Client: The target is the Holliday junction resolvase RecU from Bacillaceae: MNKSLSKEMERKLNMAVKTSYANRGMALEDLIIFTNEIYRKKGLALVDKVATPWAVNYNHKTRKVFSAYPLEKSTVDFIGVSHGRAIAFEAKSTNIKTNFPLKNIREHQIQYLKTHRNQGGISFFIIEFTKQQEYYFVPIEKIYPWWKNSLTGGRKSIPYEWFPTHCDFITSGHGVPLDYLKSCGTVY

The starting nanobody, numbered sequentially along its chain, is: QVQLQESGGGLVQAGGSLRLSCAASGYTSSIDTMGWYRQAPGKEREFVAAIKRDGSTYYADSVKGRFTISRDNAKNTVYLQMNSLKPEDTAVYYCAAGDRVSRGFDYWGQGTQVTVSS

Predicted starting complex, target first:
Amino acid sequence: MNKSLSKEMERKLNMAVKTSYANRGMALEDLIIFTNEIYRKKGLALVDKVATPWAVNYNHKTRKVFSAYPLEKSTVDFIGVSHGRAIAFEAKSTNIKTNFPLKNIREHQIQYLKTHRNQGGISFFIIEFTKQQEYYFVPIEKIYPWWKNSLTGGRKSIPYEWFPTHCDFITSGHGVPLDYLKSCGTVY
Amino acid sequence: QVQLQESGGGLVQAGGSLRLSCAASGYTSSIDTMGWYRQAPGKEREFVAAIKRDGSTYYADSVKGRFTISRDNAKNTVYLQMNSLKPEDTAVYYCAAGDRVSRGFDYWGQGTQVTVSS
């Protein structure tokens, strides 16, 4: 029995493909993974990427998968520890020079990072502005008001100029190209 | 065992260019990452650039747009093209290499001096 995709399922699949192309983030994720490899080797941190789970649509008669779609994670992309401090963060990129769209942040990411922070963990976003080639360390407590206000009639994006004013700029340091642990306060 | 041999260092005026090379020899089949670090007097050794076997490249902010890393996998050689050199680029430049399995950098060269005069 072959199920054709419903209109809603086809829309979701098309949106997932479009989002994947539009929000690749692969260069930032690769940079973080490379940085984490060096952190591990130097004994500064153990931080791993959490995989995205997938669901499949399966035809039981033909015994074949005929489509797949990503599931929401209950966690964030990166989780680890540095010198006894728990670390959790999400990586986001934007090609927009003038602002960061808050739609790029999912509710489950906010809730995970808040709960993690409430347990004493270090919770943040690494936000890349690709046109400026800049990376910002954005603690959950600084980004949460923007996200919450966007749900109640506030702005739907954070102006670019807010980031250099209120957030640490991430540069090379401690032998890595993207030294986010400096802002975590777990390395000098 | 892996041995790394740097070459191409020297004295150059500000605004000039240099090309560093690093050849890996010995048991090189497991090498995934090759790269460059540098150390100026009185400073910590800092990351400059790296390239993986798949061609992915990484740069420190201070050298982006001025330095270009490349590699010849057949020769197990990594290159660093340094353009628009500044006095702040003066340092001993160390080649580094890392195993695919252990990740990070396991092997280091003896270093080559780069001096940029104003």
């Amino acid at each position: 029995m072959n199920k054709s995709l419903s209109k809603e399922m086809e829309r979701k699949l098309n949106m997932a493909v479009k989002t994947s192309y539009a929000n690749r983030g692969m260069a930032l994720e690769d940079l973080i993974i490379f940085t984490n490899e060096i952190y591990r080797k130097k004994g500064l941190a153990l931080v791993d990427k959490v995989a995205t789970p997938w669901a499949v649509n399966y035809n039981h008669k033909t015994r074949k998968v005929f489509s797949a779609y990503p599931l929401e994670k209950s966690t964030v992309d990166f989780i680890g520890v540095s010198h006894g401090r728990a670390i959790a963060f999400e990586a986001k990129s934007t090609n927009i020079k003038t602002n960061f769209p808050l739609k790029n942040i999912r509710e489950h990411q906010i809730q995970y990072l808040k709960t993690h922070r409430n347990q004493g963990g270090i919770s943040f976003f690494i936000i890349e502005f690709t046109k400026q080639q800049e990376y910002y360390f954005v603690p959950i407590e600084k980004i949460y008001p923007w996200w919450k206000n966007s749900l109640t009639g506030g702005r739907k994006s954070i102006p670019y100029e807010w980031f250099p004013t209120h957030c640490d700029f991430i540069t090379s340091g401690h032998g890595v190209p993207l030294d986010y642990l400096k802002s975590c306060g777990t390395v000098y | 065992q892996v041995q790394l041999q740097e070459s191409g260092g020297g004295l150059v005026q500000a605004g000039g260019s240099l090309r560093l090379s690093c050849a890996a020899s010995g048991y090189t089949s497991s090498i995934d990452t090759m790269g460059w670090y540098r150390q100026a007097p009185g400073k910590e050794r800092e990351f400059v650039a790296a390239i993986k076997r798949d061609g992915s490249t990484y740069y420190a902010d201070s050298v982006k747009g001025r330095f270009t890393i490349s590699r010849d996998n057949a020769k197990n050689t990594v290159y660093l093209q340094m353009n628009s050199l500044k006095p702040e680029d003066t340092a001993v430049y160390y080649c580094a290499a890392g195993d695919r399995v252990s990740r990070g950098f396991d092997y280091w060269g003896q270093g080559t001096q780069v001096t940029v005069s104003s």

Consultant: Every structure and outcome here is inferred from computer predictions, with nothing measured.

Client: Take the binder's Tyr58 to Glu in CDR2, with Arg103 to Lys in CDR3. Tyr58 rests on the target's Leu31 and Phe34, and Arg103 on its Glu37. Is it true that these mutations would impair recognition?

Consultant: True, predicted recognition falls sharply, and no reliable pose emerges. A charge may suit that hydrophobic patch poorly, though either mutation could be responsible.

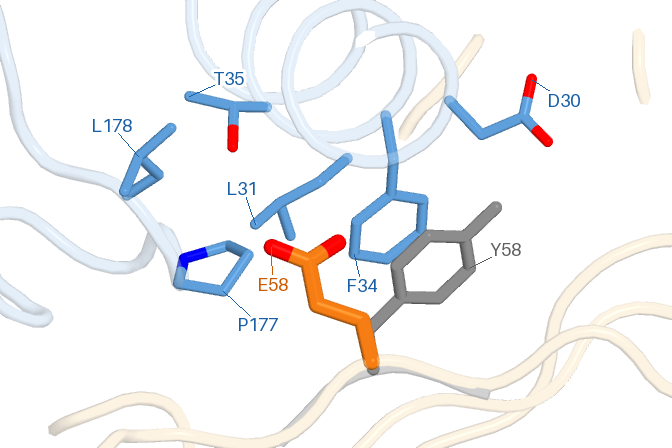
Tyr58 to Glu, overlaid on the earlier pose near the target's Leu31 and Phe34, with the old side chain gray, the new one orange and target residues blue. Only one of the repeated predictions is pictured each time, with dashes for its possible hydrogen bonds; the text counts only contacts that most of the models share.

Client: Assuming a design with Tyr58 to Asn and Ser102 to Gly were built, would it beat the starting nanobody? Ser102, in CDR3, only grazes the target's Lys41.

Consultant: Probably not; it is predicted to fall far short, again without a dependable pose. Both designs remove the ring at 58, which suggests it matters, but neither isolates it.

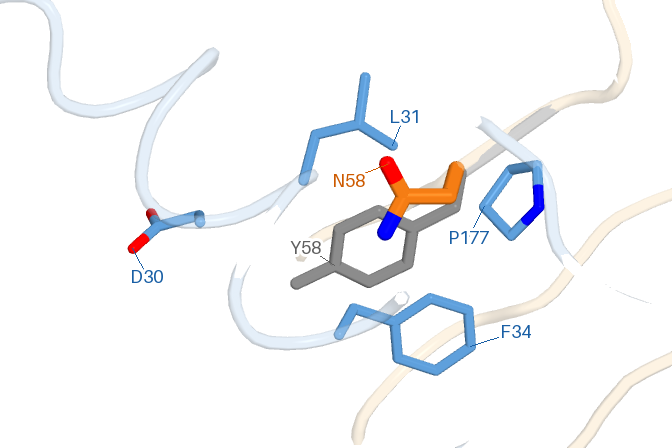
Tyr58 to Asn, overlaid on the earlier pose near the target's Leu31 and Phe34.

Client: Thr57 in CDR2 makes no lasting contact with RecU. Would Thr57 to Trp be a gain or a loss?

Consultant: A large predicted gain, making this the current lead. The pose shifts, and Trp57 lies against the target's Asn23, Arg24, Gly25 and Gln133, forming backbone-to-backbone hydrogen bonds with Arg24 and Met26. The binder's Lys52 and Ser56 now reach Met26, and Lys52 forms a salt bridge with the target's Asp30, while framework Phe47 loses some contacts. The broad indole probably anchors CDR2 along this target loop.

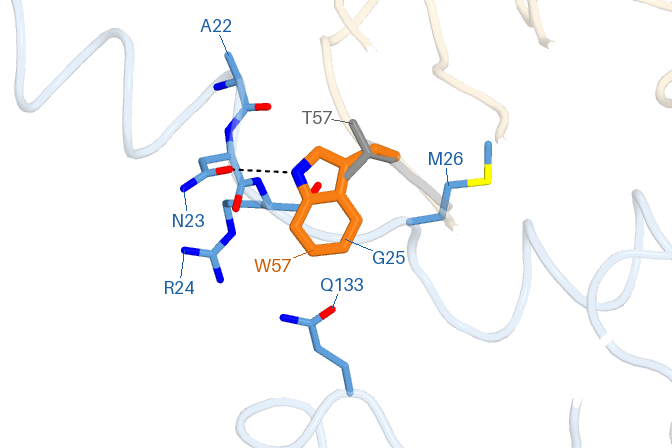
Thr57 to Trp by the target's Asn23, Arg24, Gly25 and Gln133, with the old binder overlaid on the new pose.

Client: Ser56 now sits against the target's Met26. Would Ser56 to Leu bind more weakly than the current lead, or more strongly?

Consultant: Much more weakly, most likely, and the prediction finds no convincing pose. Leucine may be too bulky where the two loops meet.

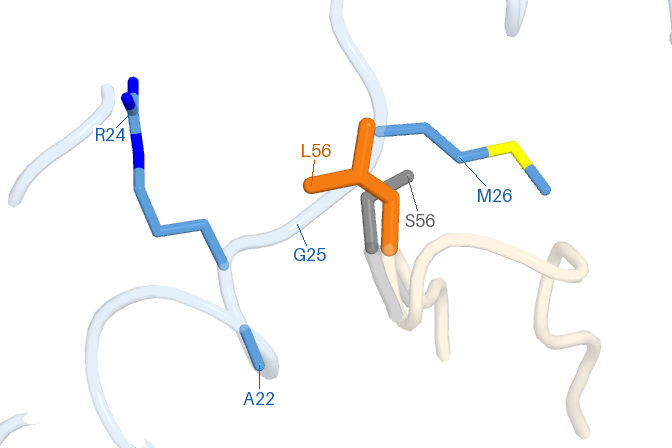
Ser56 to Leu near the target's Arg24, Gly25 and Met26.

Client: Consider Gly55 to Glu with Tyr58 to Phe, both in CDR2. Gly55 brushes the target's Arg24. Tyr58 now contacts its Leu31, Tyr135 and Pro177, and hydrogen-bonds to the Pro177 backbone. Is this a weaker or stronger partner?

Consultant: Stronger, the prediction suggests, and both mutations join the current lead. Phe58 keeps all three packing partners without the hydrogen bond, while Glu55 only skims the target's Ala22 and Arg24. The hydroxyl looks dispensable, but I can't assign the gain to either mutation.

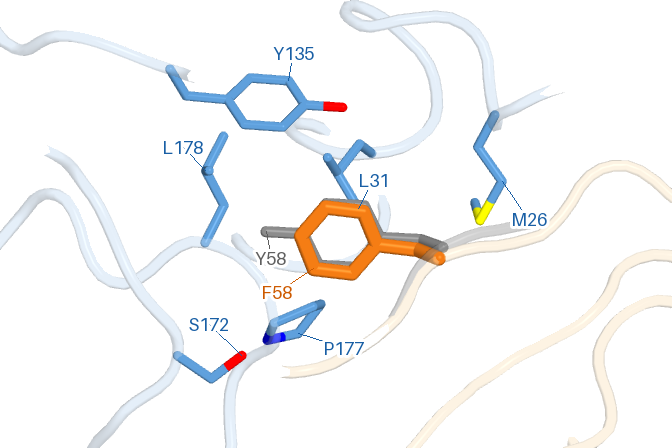
Tyr58 to Phe among the target's Leu31, Tyr135 and Pro177.

Client: Trp57 lies along the target's Asn23 to Met26 stretch and touches Gln133. Does Trp57 to Gln enhance binding?

Consultant: No, it reduces predicted binding. Gln57 holds no stable contact, and the pose shifts. The binder's Lys52 and Ser56 leave Met26, the Asp30 salt bridge breaks, and Phe47 returns to the target's Phe34 and Gly175. The indole seems to support its neighbors' contacts too.

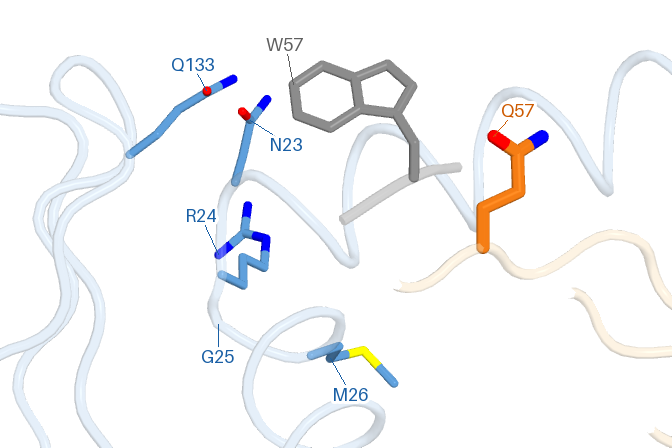
Trp57 to Gln near the target's Asn23, Arg24, Met26 and Gln133.

Client: Asp54 in CDR2 has no persistent contact with the target. Asp54 to Ala would impair recognition: true?

Consultant: True, and severely, by the prediction. Ala54 makes no regular contact either, so the interface doesn't explain it. Aspartate often stabilizes turns and might shape CDR2.

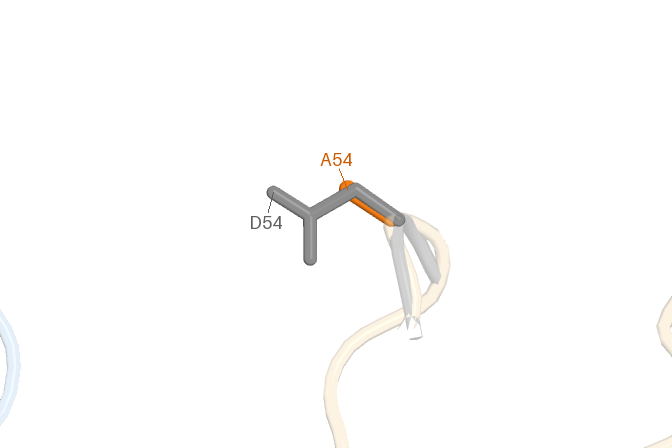
Asp54 to Ala, with the old binder overlaid on the new pose and no target residue close enough to draw.

Client: Ala50 in CDR2 doesn't consistently reach the target in this pose. If Ala50 to Val were built, would it beat the current lead?

Consultant: Most likely, yes, so it becomes the current lead. In the model, Val50 meets the target's Phe34. Its two extra methyl groups probably fill a gap beside that ring.

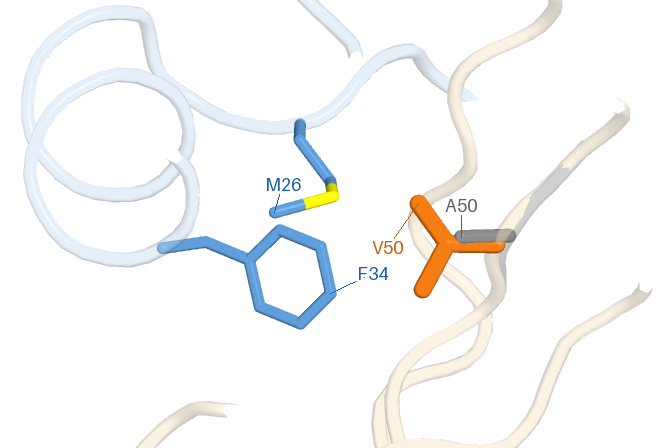
Ala50 to Val near the target's Met26 and Phe34.

Client: Phe105 in CDR3 leans on the target's Phe34, and its backbone hydrogen-bonds to Lys41. Would Phe105 to Ile be a gain or a loss?

Consultant: A predicted gain, and it carries forward. Ile105 keeps both interactions, and the binder's Arg103 gains a salt bridge with the target's Asp30. A smaller, branched hydrophobic residue may let CDR3 settle better.

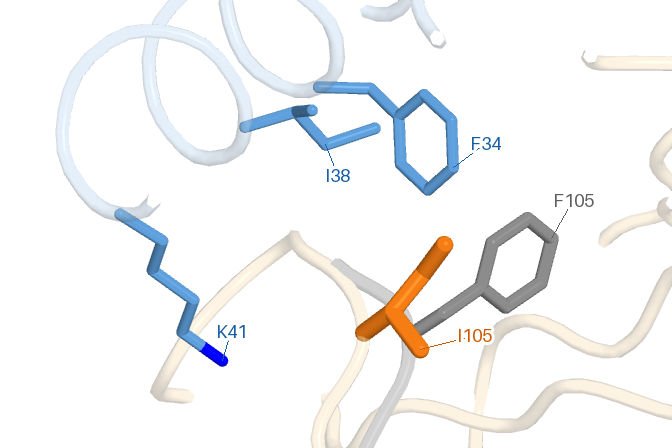
Phe105 to Ile beside the target's Phe34, Ile38 and Lys41.

Client: The binder's Ser102 now just grazes the target's Glu37. Would Ser102 to Tyr bind more weakly or more strongly?

Consultant: More weakly, in the prediction. Tyr102 still hardly reaches Glu37, and the bridge from Arg103 to Asp30 disappears. The ring may disturb CDR3 while offering nothing in return.

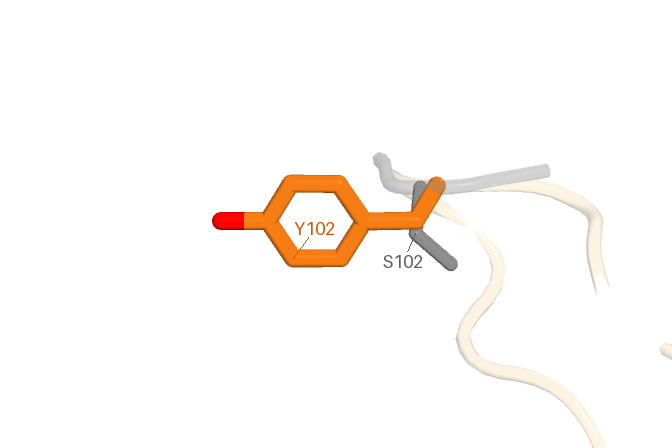
Ser102 to Tyr, with no target residue close enough to draw.

Client: Lys52 in CDR2 rests on the target's Met26 and pairs with Asp30. Does Lys52 to His make a weaker or stronger partner?

Consultant: Far weaker, it appears from the model. The pose shifts, and His52 touches both residues without a salt bridge. Being shorter and mostly neutral, histidine probably cannot replace lysine's charge pairing.

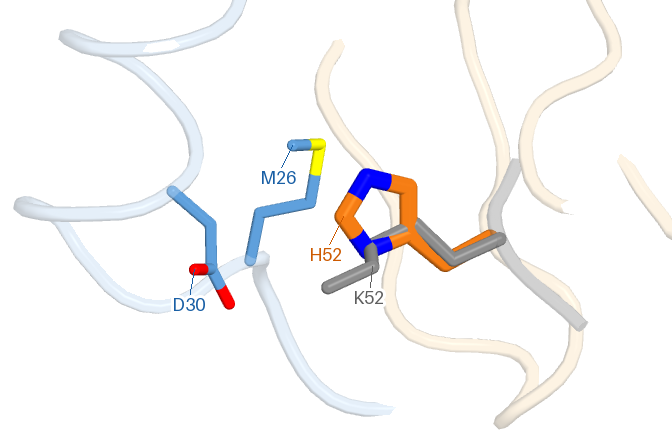
Lys52 to His beside the target's Met26 and Asp30.

Client: Gly104 in CDR3 lightly touches the target's Phe34 and Glu37. Does Gly104 to Asn enhance binding?

Consultant: No, predicted binding drops. Yet Asn104 contacts the target's Glu37, Ile38 and Lys41 and hydrogen-bonds to the Glu37 backbone. Those additions don't explain a loss; perhaps the loop needs glycine's flexibility or small size.

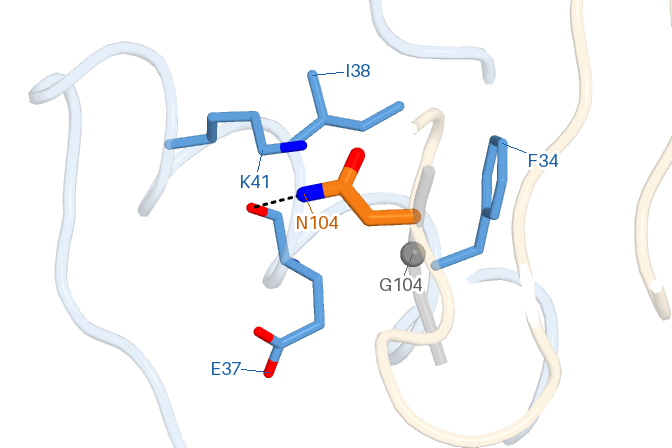
Gly104 to Asn near the target's Glu37, Ile38 and Lys41.

Client: In the current lead, Asp54 brushes the target's Tyr21. Is it true that Asp54 to Glu would impair recognition?

Consultant: True, recognition is predicted to suffer. The longer side chain brings its negative charge near the target's Asp30, where repulsion is plausible. Since alanine also loses, aspartate's particular shape may matter as well.

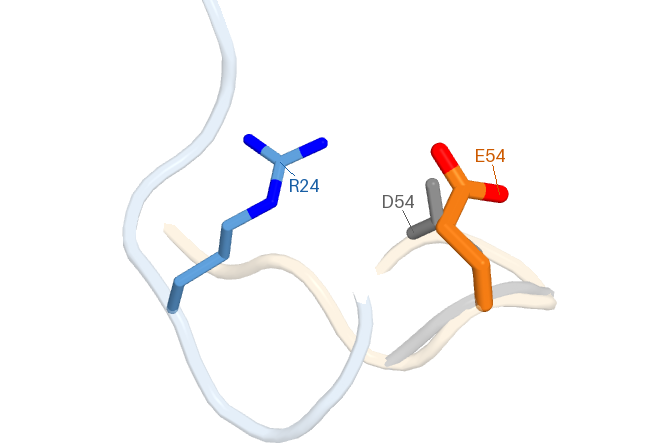
Asp54 to Glu near the target's Arg24.

Client: Suppose Trp57 to Leu and Gly104 to Phe were built together. Trp57 covers the target's Arg24 loop and Gln133, while Gly104 skims Phe34 and Glu37. Would that beat the current lead?

Consultant: Probably not; it falls far short in the prediction. Leu57 keeps the backbone-to-backbone hydrogen bonds but loses the indole's packing. Phe104 meets the target's Glu37 and Lys41, while the binder's Ile105 and Asp106 lose their bonds to Lys41. Either mutation could hurt.

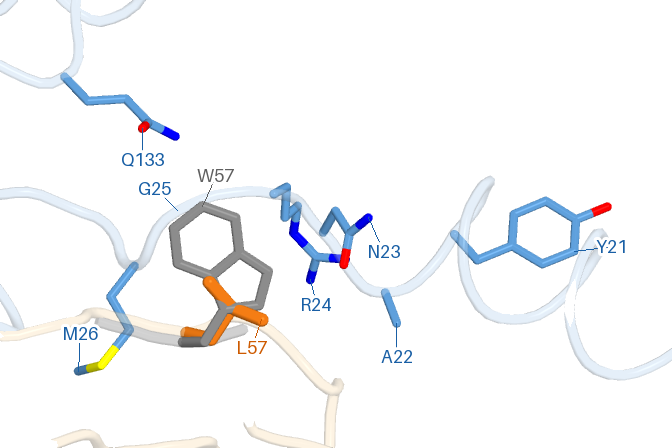
Trp57 to Leu near the target's Asn23, Arg24, Met26 and Gln133.

Client: Asp106 in CDR3 forms a salt bridge with the target's Lys41. Would Asp106 to Ser be a gain or a loss?

Consultant: Neither; predicted binding is about level, and the current lead keeps Asp106. Ser106 scarcely reaches Lys41, so that bridge seems to add little, perhaps because water competes for it.

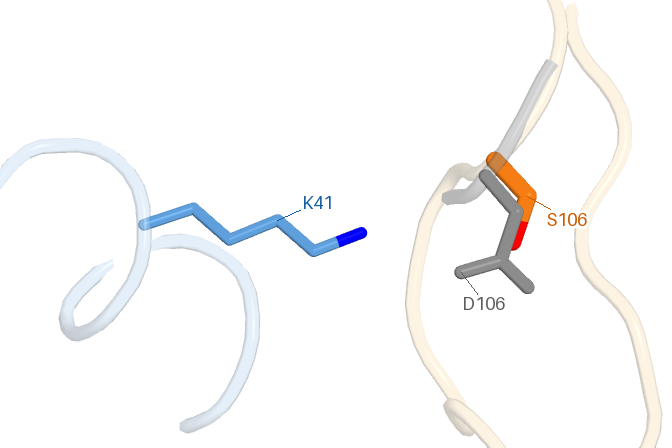
Asp106 to Ser beside the target's Lys41.

Client: The binder's Phe58 nestles against the target's Leu31, Tyr135 and Pro177. Would Phe58 to Leu bind more weakly or more strongly?

Consultant: Much more weakly, most likely. In the model, Leu58 keeps Leu31 and Pro177 but trades Tyr135 for Met26. The binder's Thr33, Tyr37 and Phe47 also lose packing against the target's Phe34, Gly175 and Val176, respectively. The site seems to need an aromatic ring, beyond mere hydrophobicity.

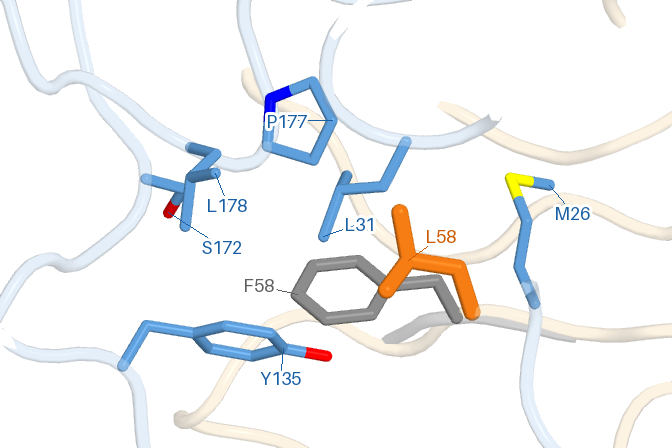
Phe58 to Leu among the target's Met26, Leu31, Tyr135 and Pro177.

Client: Take Thr33 to Ser in CDR1, with Ser56 to Asp. Thr33 touches the target's Phe34, and Ser56 its Met26. Is this a weaker or stronger partner?

Consultant: Far weaker, it appears, with no trustworthy pose predicted. Losing a methyl beside Phe34 or putting a larger, charged group beside Met26 could each be the cause.

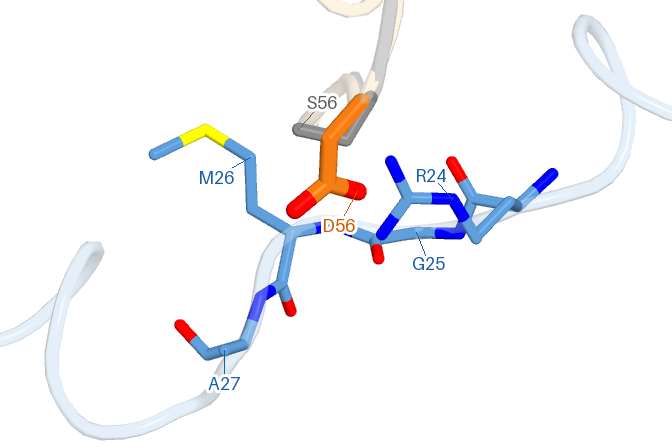
Ser56 to Asp, overlaid on the earlier pose near the target's Gly25 and Met26.

Client: Does Asp54 to Asn with Ile105 to Lys enhance binding? Asp54 grazes the target's Tyr21; Ile105 contacts its Phe34 and Lys41.

Consultant: No, it greatly reduces predicted binding. Asn54 still grazes Tyr21, but Lys105 finds no stable contact. The binder's Arg103 leaves Asp30 for the target's Asp48, close to the like-charged Arg40, and framework Tyr37 loses the target's Gly175. Lysine probably suits Phe34 poorly, though the mutation at 54 may contribute.

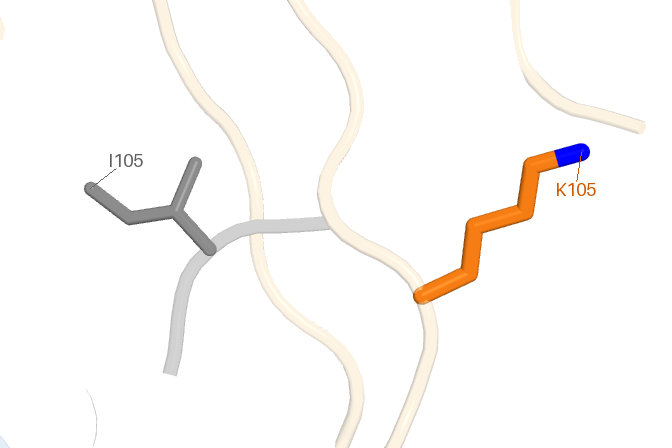
Ile105 to Lys, with the old binder overlaid on the new pose and no target residue close enough to draw.

Client: Which design is best overall?

Consultant: The one combining Ala50 to Val, Gly55 to Glu, Thr57 to Trp, Tyr58 to Phe and Phe105 to Ile. It is predicted to bind far better than the start, with a confidently modelled interface: QVQLQESGGGLVQAGGSLRLSCAASGYTSSIDTMGWYRQAPGKEREFVAVIKRDESWFYADSVKGRFTISRDNAKNTVYLQMNSLKPEDTAVYYCAAGDRVSRGIDYWGQGTQVTVSS

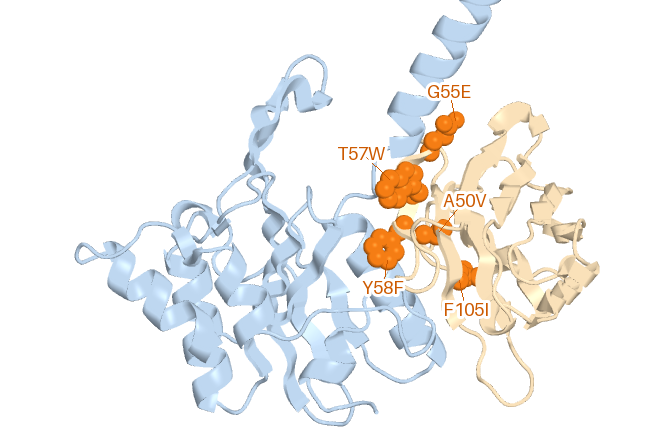
The whole final complex, with the target pale blue, the binder pale orange and side chains that differ from the start as orange spheres.

Client: What does this target want from a binder?

Consultant: The predictions favor an interface led by CDR2: tryptophan at 57 along the target's Asn23 to Met26 loop, and an aromatic ring at 58 against Leu31, Tyr135 and Pro177. The target's Phe34 suits modest hydrophobic groups, supplied by the binder's Val50, Ile105 and Thr33. Its Asp30 suits long, positive side chains, here Lys52 and Arg103. Framework Tyr37 and Phe47 cover the target's Gly175 to Pro177 stretch, while the salt bridge from the binder's Asp106 looks optional.

The predictions also favor keeping the binder's Asp54, despite its scant contact, and staying small at 56, 102 and 104. They argue against giving up the rings at 57 and 58 or the charge at 52 and, less certainly, against placing a charge at 105.